Scientist: The target is a DUF6916 domain-containing protein from Pseudonocardiales, possibly just one domain of it: MSPLPERSDYKYSVGKAFTATRGKDTYQLRLVRISDVTGAIAKQRELSFMLIFDVGGASPMPDGIYTVRRFGVRTHALFMSGIGSPRSMQALMNRSV

The starting nanobody, numbered sequentially like the target, is: QVQLQESGGGLVQAGGSLRLSCAASGTTSSIAAMGWYRQAPGKERELVAGITSGGIIHYADSVKSRFTISRDNAKNTVYLQMNSLKPEDTAVYYCAAVDLGDDPTTYWGQGTQVTVSS

Backbone model:
């Protein structure tokens, strides 16, 4: 089993809902797109990518380490940080680079 | 269950250095990420730095180049080397671990005080 995030874990879930949790805090997310990481070569793209999420609800989602879940998708701990808007969050996976 | 023990906090002059440690014990085989948050009086807890089991590292912009996170997998311990400390780094520093076992959970330490005097 691979506990580590890969692009293939998410590529069929673009447009779909996820839940991010951290302790008692829960946020509803929608995966908007999967983006390439600047400078990654083609064979690195499975392990080096960026997930872009929209955040539902009224409360801003603080930067943090979250458990990100969707039924049928492997659960991962992801670093999530804002991208210019309180409603947009990114999770960057950039292994070995 | 996972227990986290922070150590290494204290009082230091501006420009100085401290090294925080966070040792995880208990059922640690499914810990997927560990990191440091901090909380200053009157402010919300904020992420400082984190490291995943796969080696992905993240730093808050305010601490980049000054702080270094590292992990000793054999000891289930993460370290935060804090250099060039400033009075605004004064806070209680909390270790967190994200466990992805059967019941995914975030565990928190009790915190260690870091005070940076001018």
């Amino acid at each position: 089993m691979s506990p580590l995030p890969e692009r293939s874990d998410y590529k069929y879930s673009v447009g779909k809902a996820f839940t991010a949790t951290r302790g008692k805090d829960t946020y509803q997310l929608r995966l908007v797109r999967i983006s390439d990481v600047t400078g990654a070569i083609a064979k690195q793209r499975e392990l080096s990518f960026m997930l872009i999420f929209d955040v539902g609800g009224a409360s801003p989602m603080p930067d943090g380490i979250y458990t990100v879940r969707r039924f049928g998708v492997r659960t991962h701990a992801l670093f999530m940080s804002g991208i210019g808007s309180p409603r947009s969050m990114q999770a960057l996976m950039n292994r070995s680079v | 269950q996972v227990q986290l023990q922070e150590s290494g906090g204290g009082l230091v002059q501006a420009g100085g250095s401290l090294r925080l440690s966070c040792a995880a014990s208990g059922t640690t085989s499914s810990i997927a990420a560990m990191g440091w948050y901090r909380q200053a009086p009157g402010k919300e807890r904020e992420l400082v730095a984190g490291i995943t089991s796969g080696g992905i590292i993240h730093y808050a912009d305010s601490v980049k180049s000054r702080f270094t996170i590292s992990r000793d997998n054999a000891k289930n311990t993460v370290y935060l080397q804090m250099n060039s400390l400033k009075p605004e780094d004064t806070a209680v520093y909390y270790c967190a671990a994200v466990d992805l076992g059967d019941d995914p959970t975030t565990y928190w330490g009790q915190g260690t005080q870091v005070t940076v005097s001018s």

How does it sit?

Colleague: It lies across the target's strands. In the binder's framework, Y37 and L47 cover the target's G64 and I65, Y37 hydrogen-bonds to the I65 backbone, and W108 meets the target's R22. CDR2's T52, I56 and H58 surround the target's F79, while CDR3's V98, L100 and P104 span the target's I65, T67, R69 and T75 to A77. All structures and binding effects here come from computation, not measurement.

Scientist: I only have budget for variants that improve binding. Does I to V at position 51 with T to V at 106 qualify?

Colleague: It doesn't; predicted binding goes down. The binder's I51 grazes the target's F79, and T106 brushes the target's R22 and G23. Losing a hydroxyl near arginine may hurt, but the variant has no reliable pose to show it.

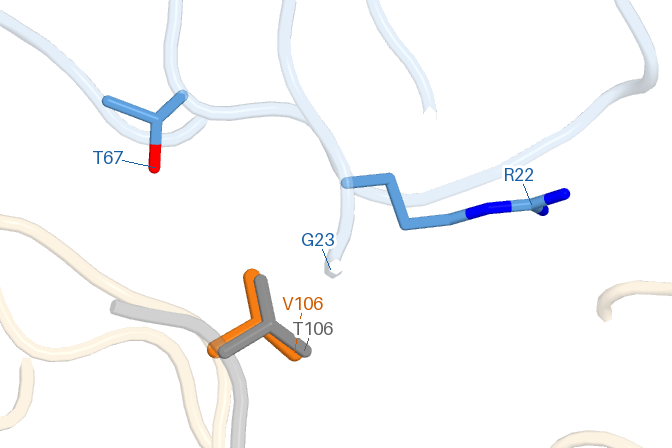
T to V at 106 near target R22, G23 and T67, with the old side chain gray, the new orange and target residues blue. Only one of the repeated predictions is pictured each time, with dashes for its possible hydrogen bonds; the description keeps to bonds found in a majority of the models.

Scientist: Is G to M at 35 with H to N at 58 expected to enhance or reduce affinity?

Colleague: Expected to reduce it sharply, leaving the pose uncertain. Methionine adds bulk beside the target's I65, while asparagine gives up a ring against the target's F79. Either could matter.

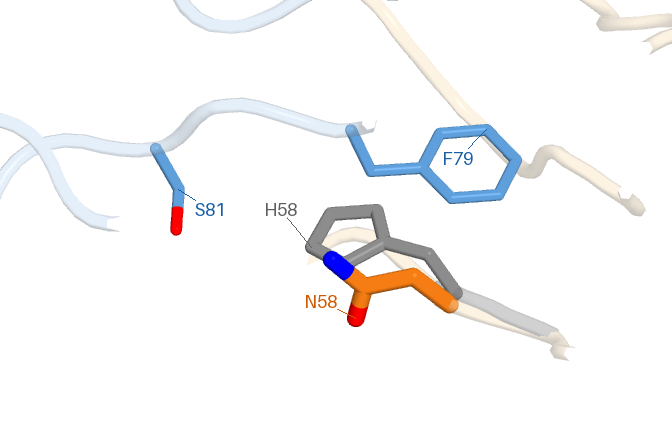
H to N at 58, overlaid on the earlier pose, with target F79 and S81.

Scientist: Could A to D at 32 with L to F at 100 weaken the interaction?

Colleague: Yes, it likely weakens it greatly. Both positions touch the target's A77, and L100 also fits against the target's T67, T75 and H76. No dependable pose emerges, but a charge or a rigid ring may suit that patch poorly.

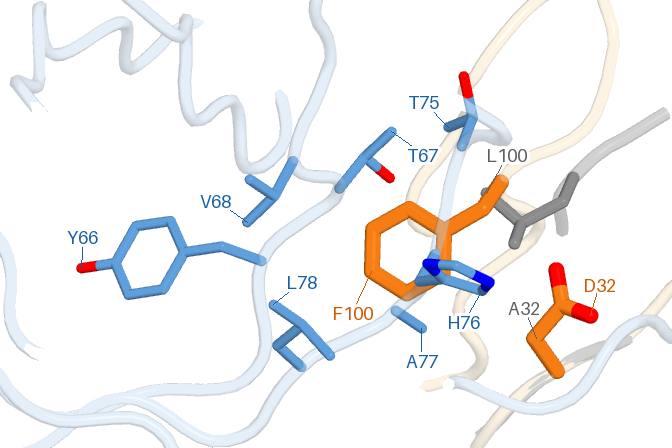
Swaps to D32 and F100, overlaid on the earlier pose, with target T67 and T75 to A77.

Scientist: Does A to M at 32 with A to R at 33 do anything to binding?

Colleague: Yes, it's predicted to weaken it severely. Both alanines skim the target's A77, and the binder's A33 also skims I65. Long side chains may crowd this spot, though their placement is unresolved.

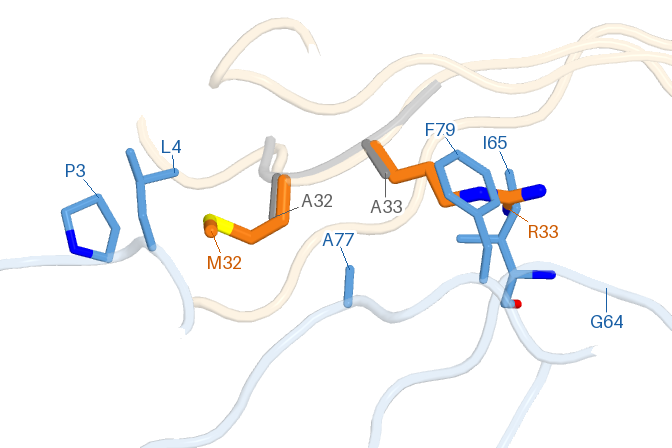
Swaps to M32 and R33, overlaid on the earlier pose, with target I65, A77 and F79.

Scientist: Does H to Y at 58 earn a place in my budget?

Colleague: No; predicted binding plunges, and the pose becomes unreliable. This lone swap suggests that an aromatic ring isn't enough beside the target's F79. Histidine's particular size or hydrogen bonding may matter.

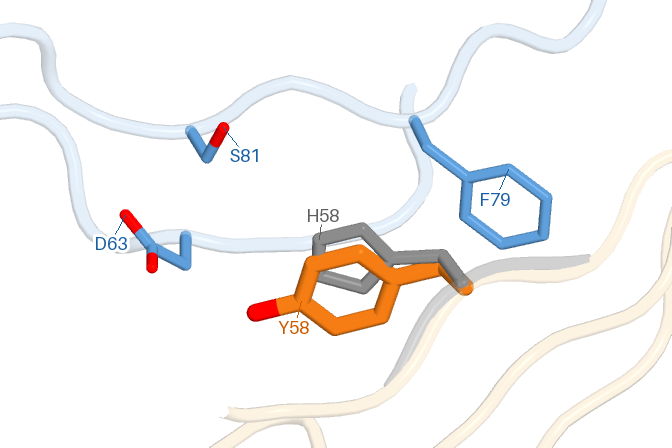
H to Y at 58, overlaid on the earlier pose, with target D63, F79 and S81.

Scientist: Should I to F at 56 with P to Y at 104 enhance or reduce affinity?

Colleague: It should reduce it substantially. The binder's I56 nestles against the target's F79, M93 and R95, and P104 meets the target's R69. Bulkier rings or a looser CDR3 could disrupt that fit, but no pose is firm enough to tell.

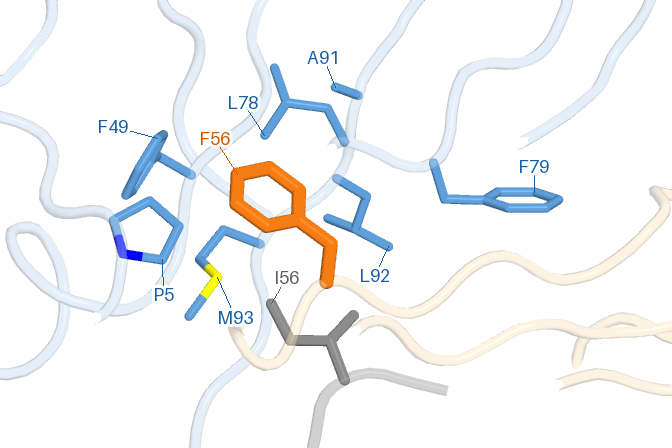
I to F at 56 with target F79, L92 and M93.

Scientist: Could I to L at 56 with V to I at 98 weaken the interaction?

Colleague: Yes, it likely does, with no settled pose. The binder's V98 rests on the target's I65 and A77. Both swaps stay hydrophobic, so shape probably matters at one or both positions.

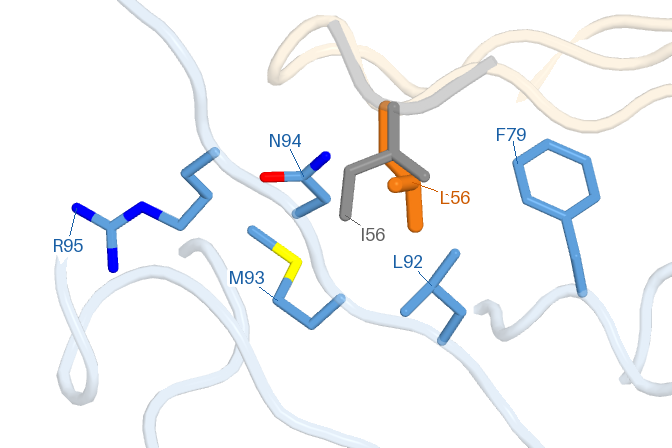
I to L at 56 with target F79, M93 and R95.

Scientist: Does A to T at 32 with H to R at 58 affect binding at all?

Colleague: Yes, modelled binding is far weaker, and the pose is unclear. Threonine adds branching near the target's A77, and arginine again removes the histidine beside the target's F79. The starting design remains the best so far.

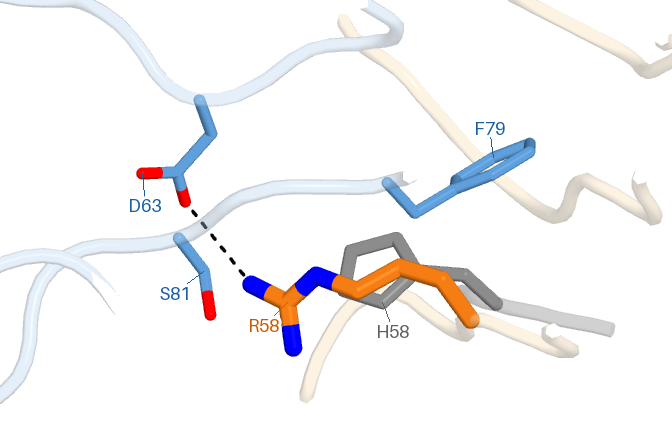
H to R at 58 with target D63, F79 and S81.

Scientist: Is D to R at 102 with T to D at 106 worth my budget?

Colleague: It is; predicted binding rises greatly, making this the best design so far. Where T106 only brushed the target's R22 and G23, D106 sits against both and hydrogen-bonds to the G23 backbone. Its negative charge plausibly suits that arginine. Binder position 102 has no lasting contact either way, but this pair can't apportion credit.

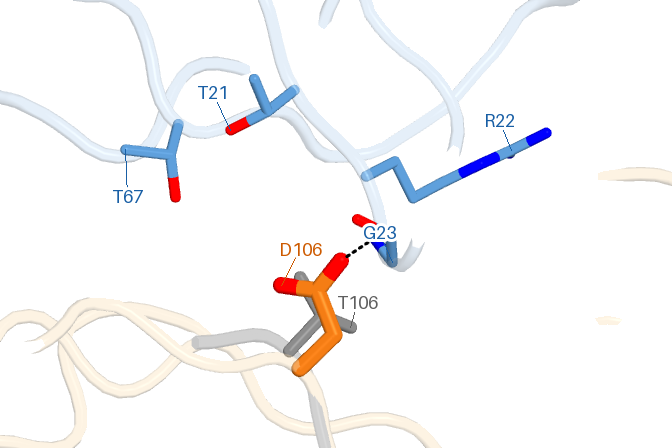
T to D at 106 with target T21, R22 and G23.

Scientist: From there, is I to Y at 51 with D to E at 106 expected to enhance or reduce affinity?

Colleague: Expected to reduce it heavily, with no trustworthy pose. Glutamate keeps the charge but may overreach the target's G23. Tyrosine could equally disturb CDR2 near the target's F79.

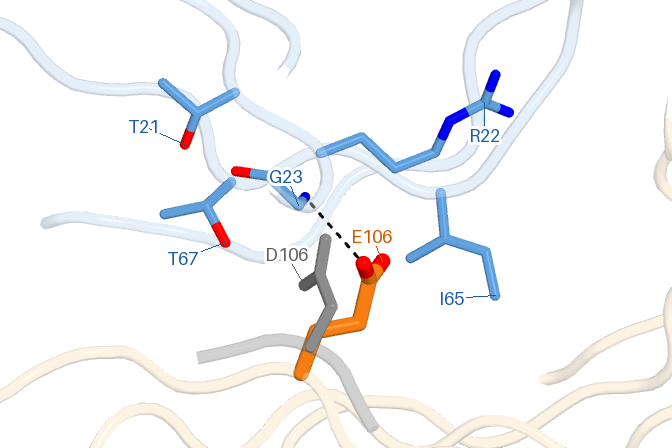
D to E at 106 with target R22, G23 and I65.

Scientist: Could G to I at 55 with D to N at 106 weaken the interaction?

Colleague: Yes, probably by a lot, and the pose is in doubt. Asparagine removes the charge beside the target's R22. The binder's G55 makes no regular contact, but its loop may need glycine's flexibility.

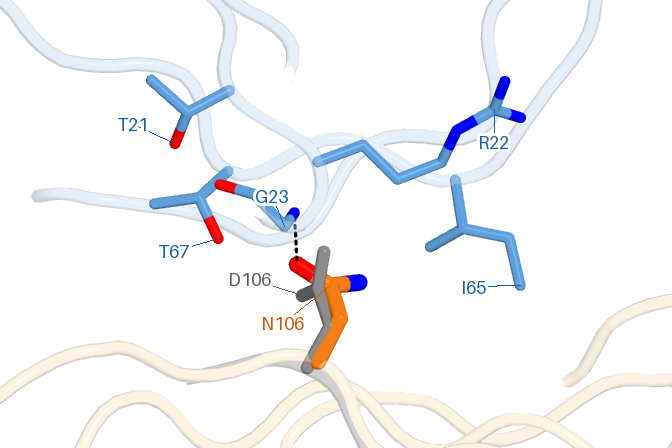
D to N at 106 with target R22, G23 and I65.

Scientist: Does G to A at 54 with D to P at 103 do anything to binding?

Colleague: Yes, it's predicted to strengthen it, and both swaps join the best design so far. Binder position 54 trades a backbone hydrogen bond to the target's R95 for hydrophobic contact with the target's L4. Position 103 stays clear of the target, though proline might stiffen CDR3. Either could contribute.

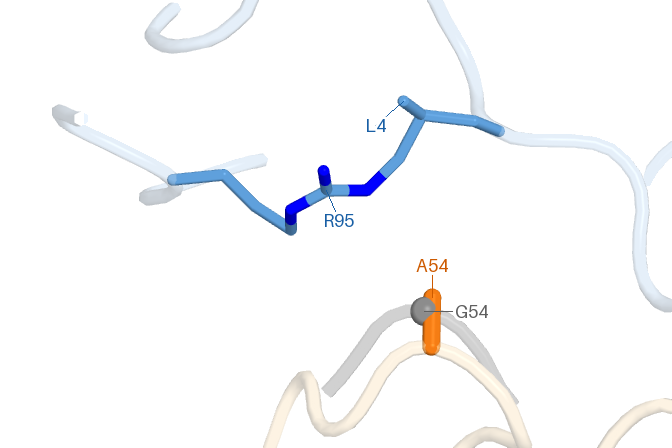
G to A at 54 with target L4 and R95.

Scientist: Does S to I at 29 qualify for my budget?

Colleague: It doesn't; computed binding falls. The binder's S29 glances off the target's M1, and isoleucine loses that touch. Such a faint contact doesn't really explain the drop.

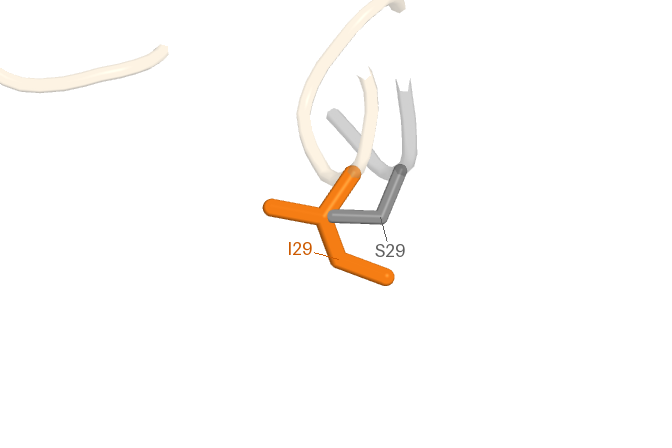
S to I at 29, with no target residue close enough to draw.

Scientist: Would G to M at 50 with P to I at 104 enhance or reduce affinity?

Colleague: A large reduction is expected. The binder's G50 lies near the target's I65 and F79, and P104 now meets the target's T67 and R69. Crowding or lost rigidity are possible causes, unconfirmed without a clear pose.

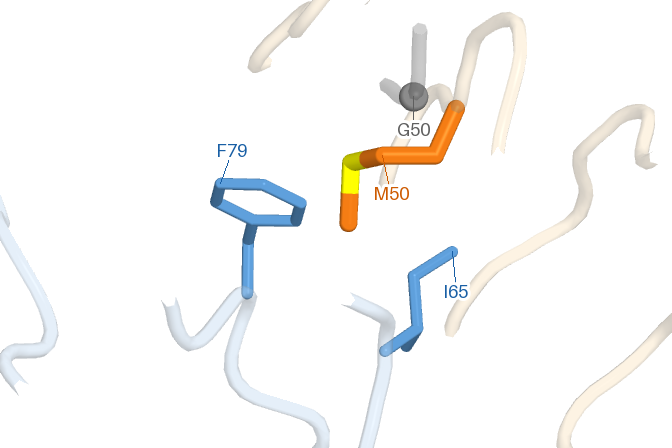
G to M at 50 with target I65 and F79.

Scientist: Could D to T at 106, restoring the original residue, weaken the interaction?

Colleague: Yes, it likely weakens it greatly. Threonine keeps the hydrogen bond to the target's G23 backbone but loses the close fit against R22 and G23. This isolates the value of the binder's D106, probably a combination of negative charge and short reach.

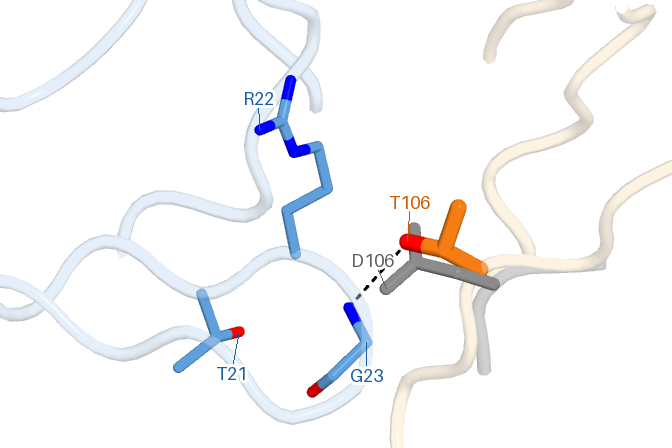
D to T at 106 with target T21, R22 and G23.

Scientist: Does G to V at 35 with G to M at 50 change binding at all?

Colleague: Yes, predicted binding is much weaker, with no convincing pose. Both glycines lie near the target's I65 and may leave room that side chains would block.

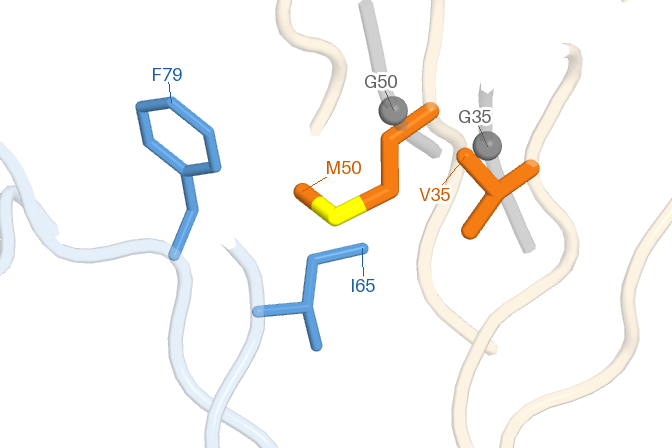
Swaps to V35 and M50 with target I65 and F79.

Scientist: Can I justify spending on A to F at 54 with I to P at 56?

Colleague: No; modelled binding declines. Phenylalanine keeps contact with the target's L4. Proline, however, loses isoleucine's contact with the target's M93 and only grazes F79 and N94. That thinner hydrophobic cover is a plausible cause, though the swaps aren't separated.

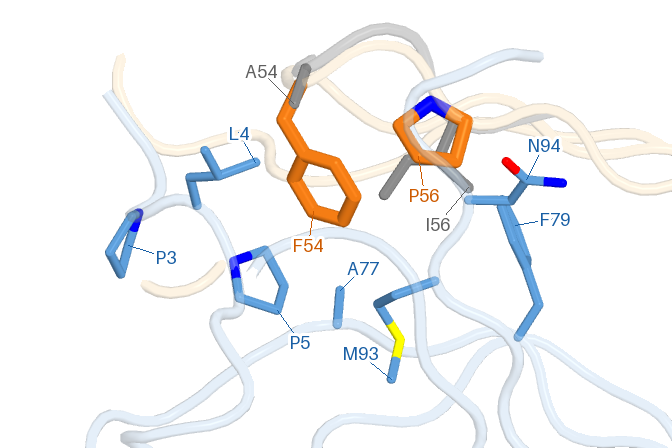
Swaps to F54 and P56 with target L4, F79, M93 and N94.

Scientist: Is T to S at 52 expected to enhance or reduce affinity?

Colleague: Expected to enhance it, giving a new best design so far. Serine keeps contact with the target's F79, and the binder's A33 now meets that ring too. Removing a methyl group may let F79 settle closer.

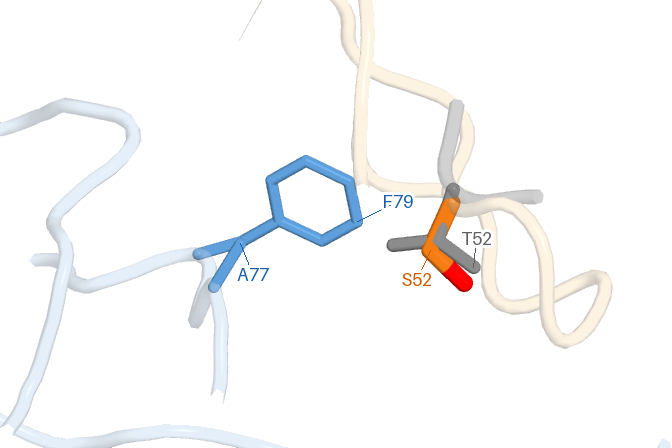
T to S at 52 with target A77 and F79.

Scientist: Could G to Q at 50 with I to Y at 51 weaken the interaction?

Colleague: Yes, it likely weakens it severely. Both binder positions lightly touch the target's F79, and both swaps add bulk. Crowding is plausible, but the pose is undetermined.

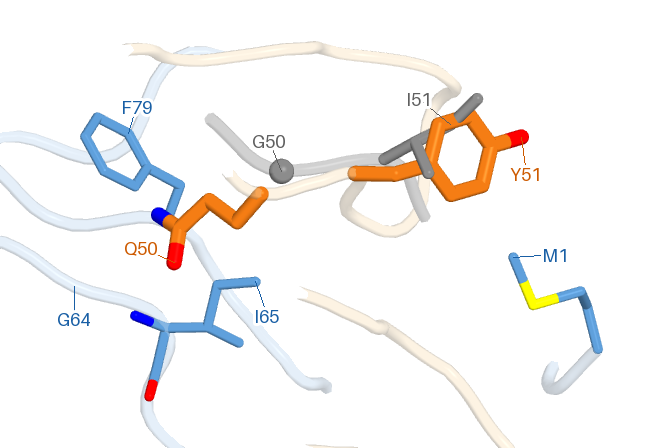
Swaps to Q50 and Y51 with target G64, I65 and F79.

Scientist: Which design is best overall?

Colleague: The one carrying S52, A54, R102, P103 and D106. It has a confidently modelled interface and is predicted to bind far better than the start: QVQLQESGGGLVQAGGSLRLSCAASGTTSSIAAMGWYRQAPGKERELVAGISSAGIIHYADSVKSRFTISRDNAKNTVYLQMNSLKPEDTAVYYCAAVDLGRPPTDYWGQGTQVTVSS

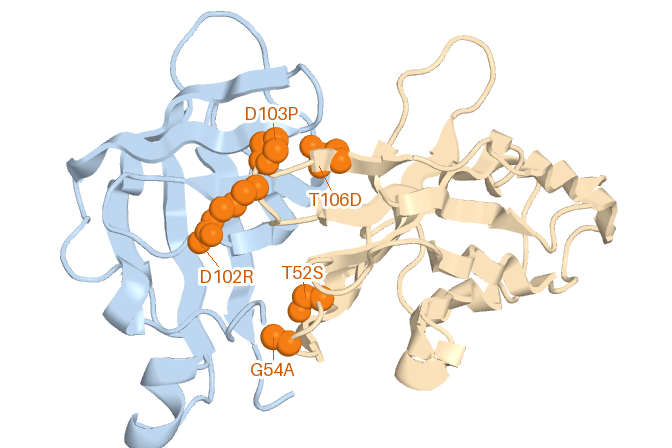
The final complex, with the target pale blue, the binder pale orange and the changed side chains as orange spheres.

Scientist: So what does this target want from a binder?

Colleague: The predictions favor a short, acidic D106 against the target's R22 and G23, alongside the framework's Y37 and W108. Around the target's F79, they favor small A33 and S52, hydrophobic I56, and histidine at 58. The binder's A54 meets the target's L4, while Y37, L47, V98, L100 and P104 provide largely nonpolar cover for the strands.

They argue against threonine at binder position 106, tyrosine at 58 and isoleucine at 29. They also discourage added bulk at 32, 33, 35, 50 and 51, although that evidence comes only from paired swaps.